The target is uS17, a protein of the small ribosomal subunit from Synechococcus sp. The site is a stretch of beta strands and neighboring loops, where small hydrophobic side chains lie among charged ones.

Target sequence: MAVKERVGTVVSDKMEKTVVVAVENRFPHPIYKKTVSRTTRYKVHDEDNRCQVGDRVRITETRPLSRSKRWAVAEIMTTKSGS

Starting antibody Fv: VH: EVQLQESGPSLVKPSQTLSLTCSVTGDSITSGYWSWIRKFPGNKLEYMGYIFVFGLTYYHPSLKSRISITRDTSKNQYYLQLNSVTTEDTATYYCARNSGGYWGQGTSVTVSS VL: DIVLTQSPATLSVTPGDSVSLSCRASQSVSYLLHWYQQKSHESPRLLIKYAKQSVSGIPSRFSGSGSGTDFTLSINSVETEDFGMYFCQQTFQLPYTFGGGTKLEIK

Predicted starting complex, target first:
């Protein structure tokens, strides 16, 4: 079973042990050849409440934690403060 | 500061099970992922696997029939079990936070008759 | 598996020289490439994360560059404490993999 991982940016951290992570996918437009993007928002488990809005994070798929939460924070890659 | 310390036997006989403990201080093992990595003679490093939130694991495909990574969150420890070892499993074993941000000091394990 | 090829295998230099160590990936790993130093009888130490990001407590003479498949670790003015092994690691795709290492030694 392949482990699914994504990289994204924390856009909300207002919930207990849960953040919202925006993951952007970019692809060339088939006709206009300009780069276009699609953003998917995931509800992500943050066990220690460490994430802050603006953090770059790696998230990994888990078993369903709730109806909308199937991901957990694996690693904080870059914090907003540069740490 | 996070500190990791490996412990376990330095000599294991072929066909036996290698069991190692990583004791973690300065952070809780309940968040993020916690890795086992080994370095063979000749300086080849291999990422063996990790334990993640809720006890979910990843194992290197070449090891998945023999490896088990478990944890005890009340002791803040996680464990490596490697079954049916051969001399090819002789290596220095490291525990590490995430993929390698913080490493333990390593423990040398020799598999020999 | 993603293969990381490090070159040269051995690099002999005099303290004060500036050097570059190469890591080439068999496919793109984006910026998810990290550099480690390992001296004799020590565990690896993270030098550079995510291709270019500095790590707290690491001297500024260490810097990283590159993305995709070609990555470089640069050491400006090598000091005697810098001799040892250097490894790159990708964390773009499981299984995570390491390069074969570059030995930095005194000439």
């Amino acid at each position: 079973m392949a482990v699914k991982e994504r990289v994204g940016t924390v856009v909300s951290d207002k919930m207990e042990k849960t953040v919202v992570v925006a993951v952007e996918n970019r692809f060339p437009h088939p006709i206009y050849k300009k780069t276009v993007s699609r953003t998917t928002r995931y509800k992500v488990h943050d066990e220690d409440n460490r994430c802050q809005v603006g953090d770059r994070v790696r998230i990994t798929e888990t078993r369903p934690l709730s109806r909308s939460k199937r991901w957990a924070v694996a690693e904080i890659m870059t914090t907003k403060s540069g740490s | 500061e996070v500190q990791l310390q490996e412990s376990g036997p330095s000599l294991v006989k072929p066909s036996q099970t290698l069991s190692l403990t990583c004791s973690v201080t300065g952070d809780s093992i309940t968040s993020g992922y916690w890795s086992w990595i080994r370095k063979f003679p000749g300086n080849k490093l291999e990422y063996m696997g990790y334990i993640f939130v809720f006890g979910l694991t990843y194992y290197h495909p070449s090891l998945k029939s023999r490896i088990s990574i478990t944890r005890d969150t009340s002791k803040n420890q996680y464990y490596l079990q490697l079954n049916s070892v051969t001399t090819e499993d002789t290596a220095t074993y490291y525990c590490a936070r995430n993929s390698g941000g913080y490493w333990g000091q390593g423990t040398s394990v020799t598999v020999s008759s | 598996d993603i293969v990381l090829t490090q070159s040269p295998a051995t690099l002999s230099v005099t303290p004060g020289d500036s050097v570059s160590l190469s890591c080439r990936a068999s496919q793109s790993v984006s910026y998810l490439l990290h550099w480690y130093q390992q001296k004799s009888h020590e565990s690896p130490r993270l030098l550079i994360k995510y291709a270019k990001q500095s790590v707290s407590g690491i001297p500024s003479r260490f810097s990283g560059s590159g993305s995709g498949t070609d990555f470089t670790l640069s050491i400006n003015s090598v000091e005697t404490e810098d001799f040892g092994m250097y490894f790159c690691q990708q964390t773009f795709q499981l299984p995570y993999t390491f390069g074969g290492g570059t030995k930095l030694e005194i000439k």

Binder residues are marked VH or VL, and unmarked residues belong to the target. Numbering runs sequentially along each chain and follows no antibody scheme. All structures and outcomes here come from computation, not experiment. Each mutant is built on and compared with the baseline, the best design so far.

## Mutant 1

Problem: VH S31 touches E47 and hydrogen-bonds to D48, VH Y33 rests on A74, and VL L32 grazes R58 and M77. Claim: VH S31D, VH Y33F and VL L32I make a better binder. Agree or disagree?

Solution: Disagree; it is predicted to bind worse. No reliable pose emerges, but aspartate may be repelled by the acidic E47 and D48.

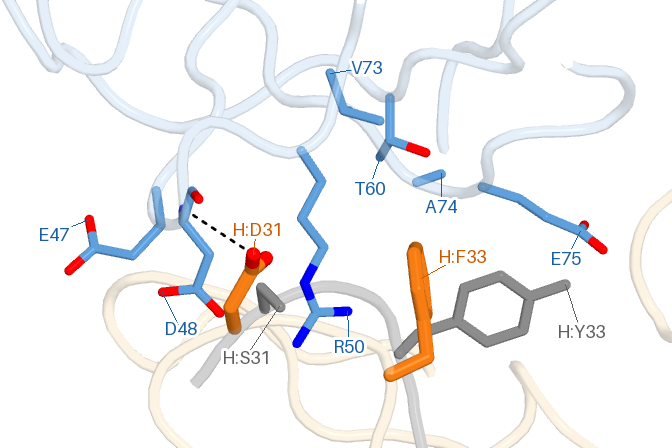
VH S31D and VH Y33F near E47, D48 and A74, with old side chains gray, new ones orange and target residues blue. Here and below, any dashes link polar atoms that lie close in one sampled model; the text goes by what most predictions agree on, which may be fewer bonds.

## Mutant 2

Problem: VH Y33 contacts A74, VH F54 lies against H45 and L65, and VH L56 meets T62. Would VH Y33L, VH F54Y and VH L56Y leave binding unaffected?

Solution: No, predicted binding drops sharply, and the pose is uncertain. Reshaping these packing residues together probably spoils the fit.

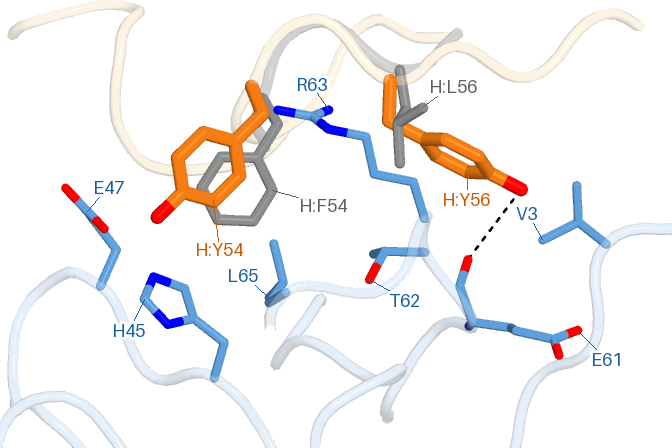
VH F54Y and VH L56Y near H45, T62 and L65.

## Mutant 3

Problem: VH F54 covers H45 and L65, while VL Y50 hydrogen-bonds to E75 and touches M77. What do VH F54D and VL Y50F do to target engagement?

Solution: Much weaker engagement is predicted, with no dependable pose. Aspartate likely suits the greasy L65 poorly, and phenylalanine has no hydroxyl to offer E75.

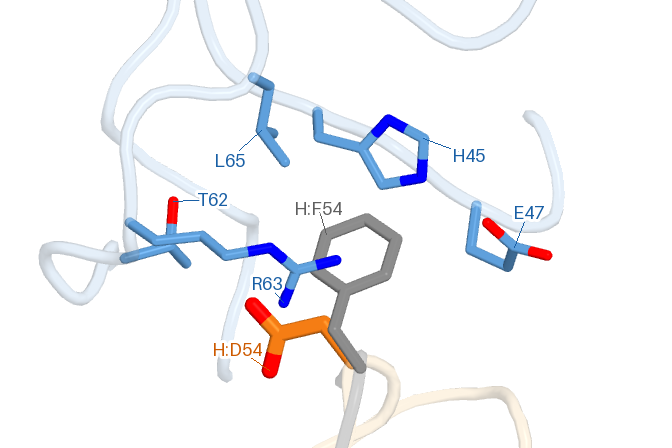
VH F54D laid onto the baseline pose, near H45 and L65.

## Mutant 4

Problem: VH V53 brushes T62 and A72, VH S99 has no lasting contact, and VL Y96 hydrogen-bonds to E5. Claim: VH V53F, VH S99F and VL Y96L improve binding. Agree or disagree?

Solution: Disagree; modelled binding is worse. The placement is unresolved, though losing the bond to E5 is a plausible cause.

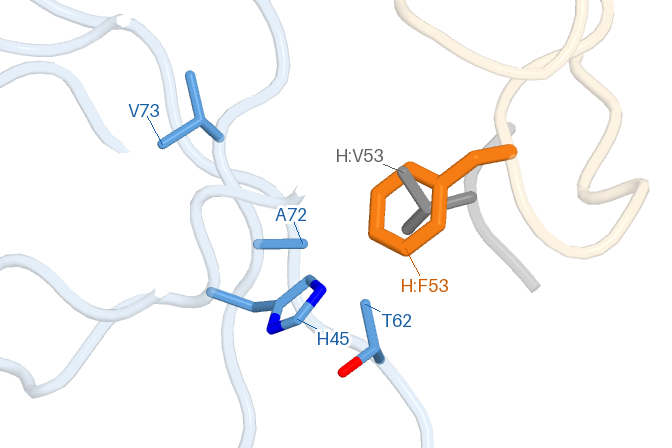
VH V53F near T62 and A72.

## Mutant 5

Problem: VH S31 contacts E47 and D48, VH L56 sits on T62, and VL L32 skims R58 and M77. Is it true that VH S31E, VH L56G and VL L32Q leave binding unchanged?

Solution: No, predicted binding falls steeply, without a clear pose. An acid again lands beside acids, and glycine presumably gives up the packing on T62.

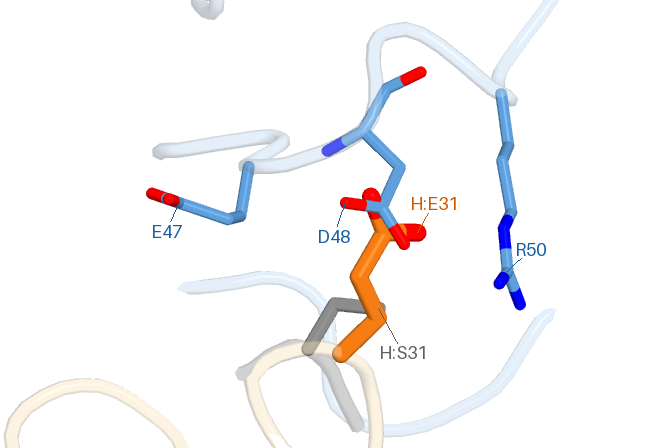
VH S31E laid onto the baseline pose, near E47, D48 and R50.

## Mutant 6

Problem: VH D27 forms a salt bridge with R50 but lies near the like-charged D48. VH G32 grazes V73 and A74, and VH R97 sits near the like-charged R50. How do VH D27Y, VH G32P and VH R97Y affect engagement?

Solution: Weaker engagement is expected, and the pose is doubtful. Losing the salt bridge and constraining CDR-H1 with proline may outweigh any relief from repulsion.

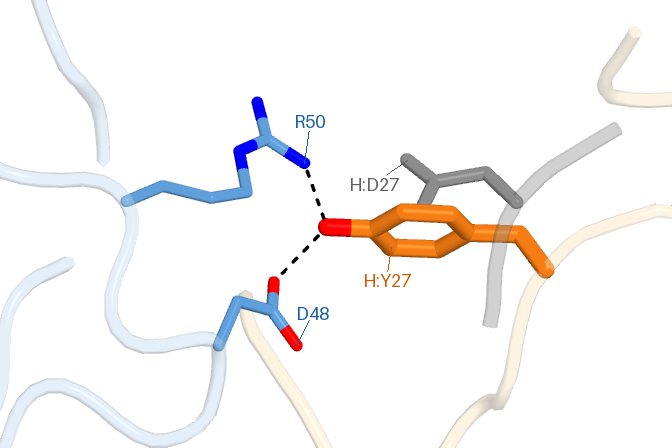
VH D27Y near D48 and R50.

## Mutant 7

Problem: VH G32 skims V73 and A74, VH Y33 touches A74, and VH F52 spans T60, T62, A72, V73 and A74. Claim: VH G32W, VH Y33W and VH F52Y beat the baseline. Agree or disagree?

Solution: Disagree; computed binding is worse. Larger rings may crowd the patch around A74, though there is no trustworthy pose to confirm it.

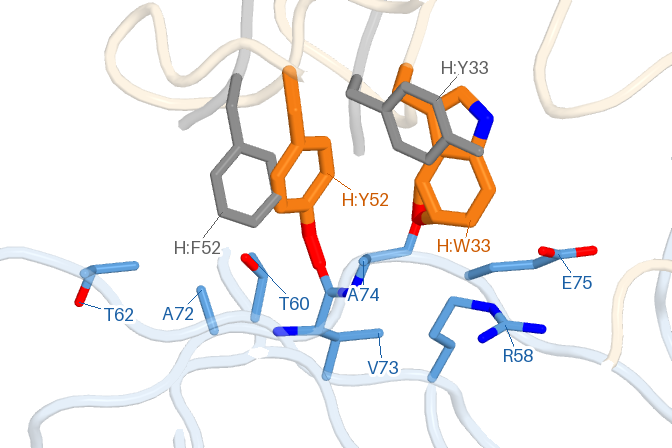
VH F52Y and VH Y33W near T60, A72, V73 and A74.

## Mutant 8

Problem: VH L56 packs against T62, while VH W34 and VL F92 make no consistent target contact. Would VH W34R, VH L56Q and VL F92W leave binding unaffected?

Solution: No, predicted binding rises, and all three substitutions enter the baseline. VH Q56 still meets T62, VL W92 brushes E5, and VH R34 has no stable contact. The unchanged VH Y33 gains hydrogen bonds to E5 and T60 and packs against R58. The interface seems to settle differently, but no single substitution can be credited.

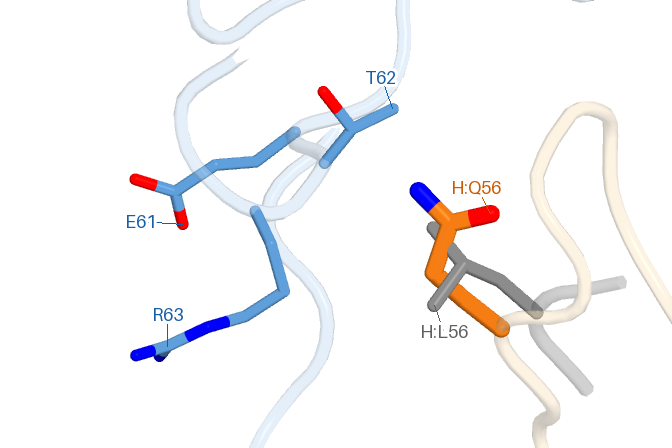
VH L56Q near E61, T62 and R63.

## Mutant 9

Problem: VH F52 covers T60, T62 and A72 through A74, VH Y58 touches V3, and VH S99 now grazes A74 and E75. What do you predict for VH F52R, VH Y58F and VH S99G?

Solution: Modelled engagement is far weaker, with no settled pose. Arginine probably fits badly on the largely nonpolar patch that the ring covers.

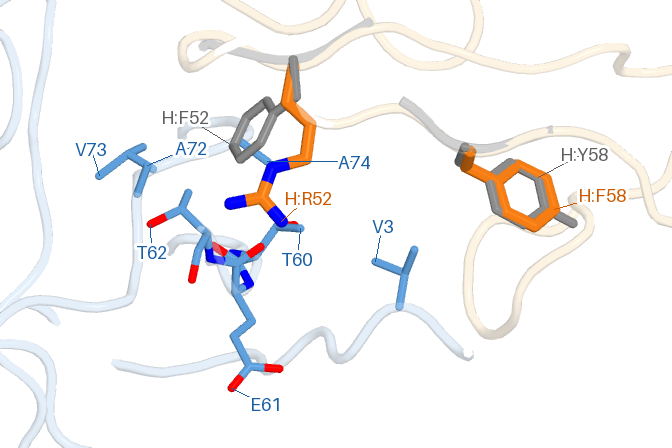
VH F52R and VH Y58F laid onto the baseline pose, near V3, T60 and A72.

## Mutant 10

Problem: VH F54 packs against H45, T62 and L65. VL Y31 hydrogen-bonds to R56 and touches M77, and VL Y96 bonds to E5. Claim: VH F54L, VL Y31R and VL Y96I make a better binder. Agree or disagree?

Solution: Disagree; it is predicted to bind far worse. The pose is unreliable, but lost rings, lost hydroxyls and a positive charge near R56 could all contribute.

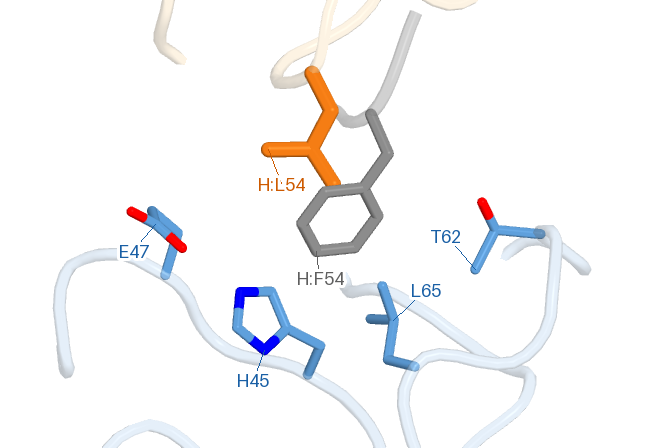
VH F54L near H45, T62 and L65.

## Mutant 11

Problem: VH F54 contacts H45, T62 and L65, VH Q56 meets T62, and VL Y96 bonds to E5. Is binding indifferent to VH F54L, VH Q56T and VL Y96N?

Solution: No, computed binding drops a long way, and no convincing pose appears. The shorter side chains may fail to reach their partners.

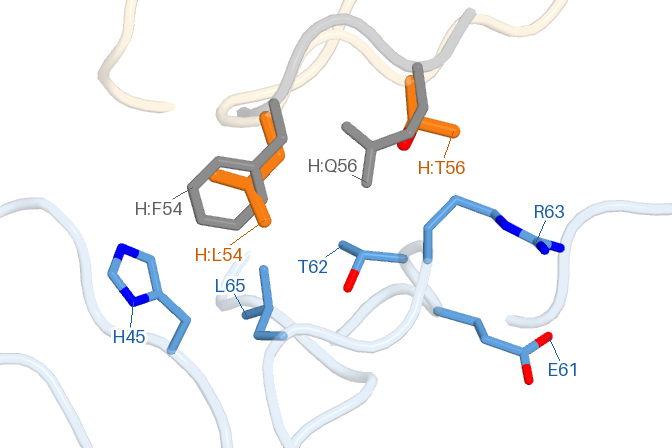
VH F54L and VH Q56T laid onto the baseline pose, near H45, T62 and L65.

## Mutant 12

Problem: VH Y33 hydrogen-bonds to E5 and T60 and packs against R58, T60 and A74. VL Y96 also bonds to E5. What follows from VH Y33R and VL Y96F?

Solution: Much weaker engagement is expected, with the placement unclear. Arginine could in principle pair with E5, but apparently cannot make up for both tyrosines.

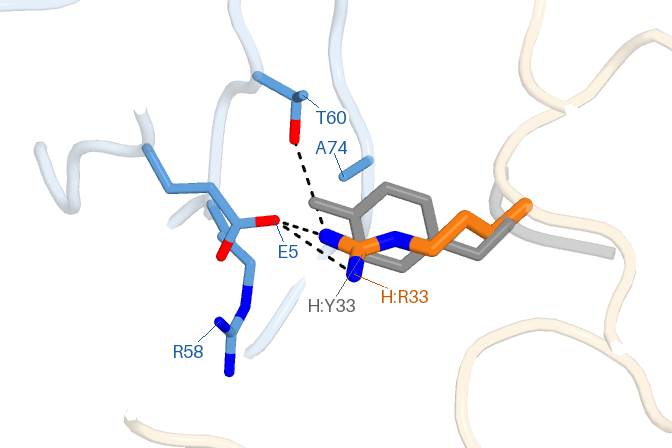
VH Y33R near E5, R58, T60 and A74.

## Mutant 13

Problem: VH Y33 bonds to E5 and T60, VL Y50 to E75, and VL Y96 to E5. Claim: VH Y33F, VL Y50W and VL Y96I improve on the baseline. Agree or disagree?

Solution: Disagree; predicted binding is far worse, without a credible pose. Each substitution removes a hydroxyl, suggesting that hydrophobic bulk alone cannot satisfy these glutamates.

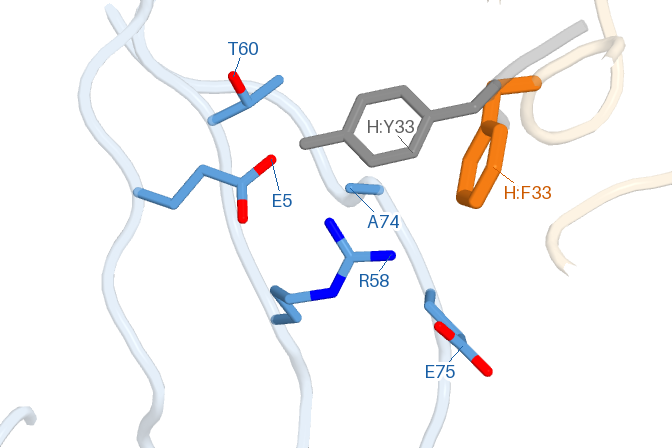
VH Y33F near E5, R58, T60 and A74.

## Mutant 14

Problem: VL T91 hydrogen-bonds to R58 through backbone and side chain, while VH G55 and VL S30 have no regular target partner. Would VH G55D, VL S30D and VL T91N leave binding unaffected?

Solution: No, modelled binding rises, and all three are carried forward. VL N91 keeps the bonds to R58, and neither aspartate makes a lasting contact. VH T30 gains a hydrogen bond to D48, and VH Q56 gains one to the E61 backbone. Meanwhile VH F52 loses its packing on T62, VH V53 its packing on A72, and VL Q53 its bond to T78. This mixed exchange does not clearly explain the gain.

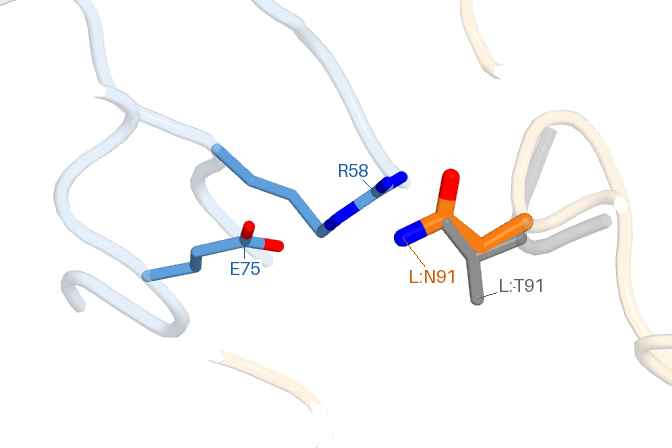
VL T91N near R58 and E75.

## Mutant 15

Problem: VH Q56 bonds to the E61 backbone and rests on T62, and VH S99 packs against E75. What do VH Q56H and VH S99R do to engagement?

Solution: Far weaker engagement is predicted. VH H56 only brushes V3, E61, T62 and R63. VH R99 still touches E75 but brings positive charge near R50, which loses its salt bridge with VH D27 and no longer lies close to VH R97. The lost bonds and new repulsion likely share the blame.

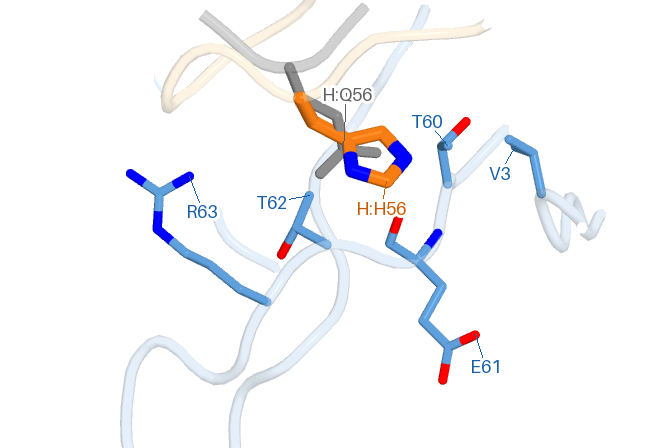
VH Q56H near E61, T62 and R63.

## Mutant 16

Problem: VH G32 only skims V73 and A74, and VL L33 has no persistent target contact. Claim: VH G32I and VL L33F make a better binder. Agree or disagree?

Solution: Agree, it is predicted to bind better, and both substitutions stay. VH I32 packs against R50, V73 and A74, while VL F33 still lacks a steady partner. R50 gains hydrogen bonds from VH S31 and the VH S28 backbone, and VH Y33 bonds backbone to backbone with A74. Isoleucine plausibly fills a gap that suits proline and tryptophan less well, though none is tested alone.

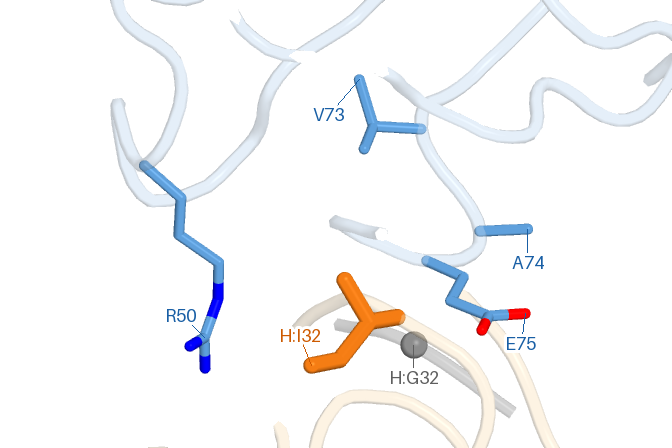
VH G32I near R50, V73 and A74.

## What the target wants

Mutant 16 is the best design overall, with far better predicted binding than the start. It carries VH G32I, VH W34R, VH G55D, VH L56Q, VL S30D, VL L33F, VL T91N and VL F92W.

Final sequence: VH: EVQLQESGPSLVKPSQTLSLTCSVTGDSITSIYRSWIRKFPGNKLEYMGYIFVFDQTYYHPSLKSRISITRDTSKNQYYLQLNSVTTEDTATYYCARNSGGYWGQGTSVTVSS VL: DIVLTQSPATLSVTPGDSVSLSCRASQSVDYLFHWYQQKSHESPRLLIKYAKQSVSGIPSRFSGSGSGTDFTLSINSVETEDFGMYFCQQNWQLPYTFGGGTKLEIK

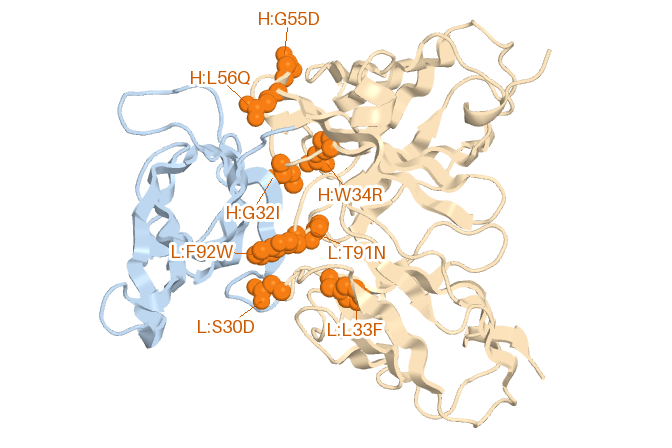
The final complex, with the target pale blue, the binder pale orange and side chains that differ from the start as orange spheres.

Because substitutions always come in groups, preferences at single positions are inferences. The predictions favor a hydrophobic center, with VH I32 and VH F52 on V73 and A74, and VH F54 on H45 and L65. Around it they favor hydrogen-bonding tyrosines: VH Y33 and VL Y96 at E5, VL Y50 at E75, and VL Y31 at R56. Amides suit VH 56, by the E61 backbone, and VL 91, by R58 and E75. The loop bearing D48 and R50 is well served by the small, neutral VH S31 and a salt bridge from VH D27.

The predictions disfavor acids at VH 31, arginine at VH 99 near R50, replacing the phenylalanines at VH 52 and VH 54, and stripping hydroxyls from the tyrosines that face the target's glutamates.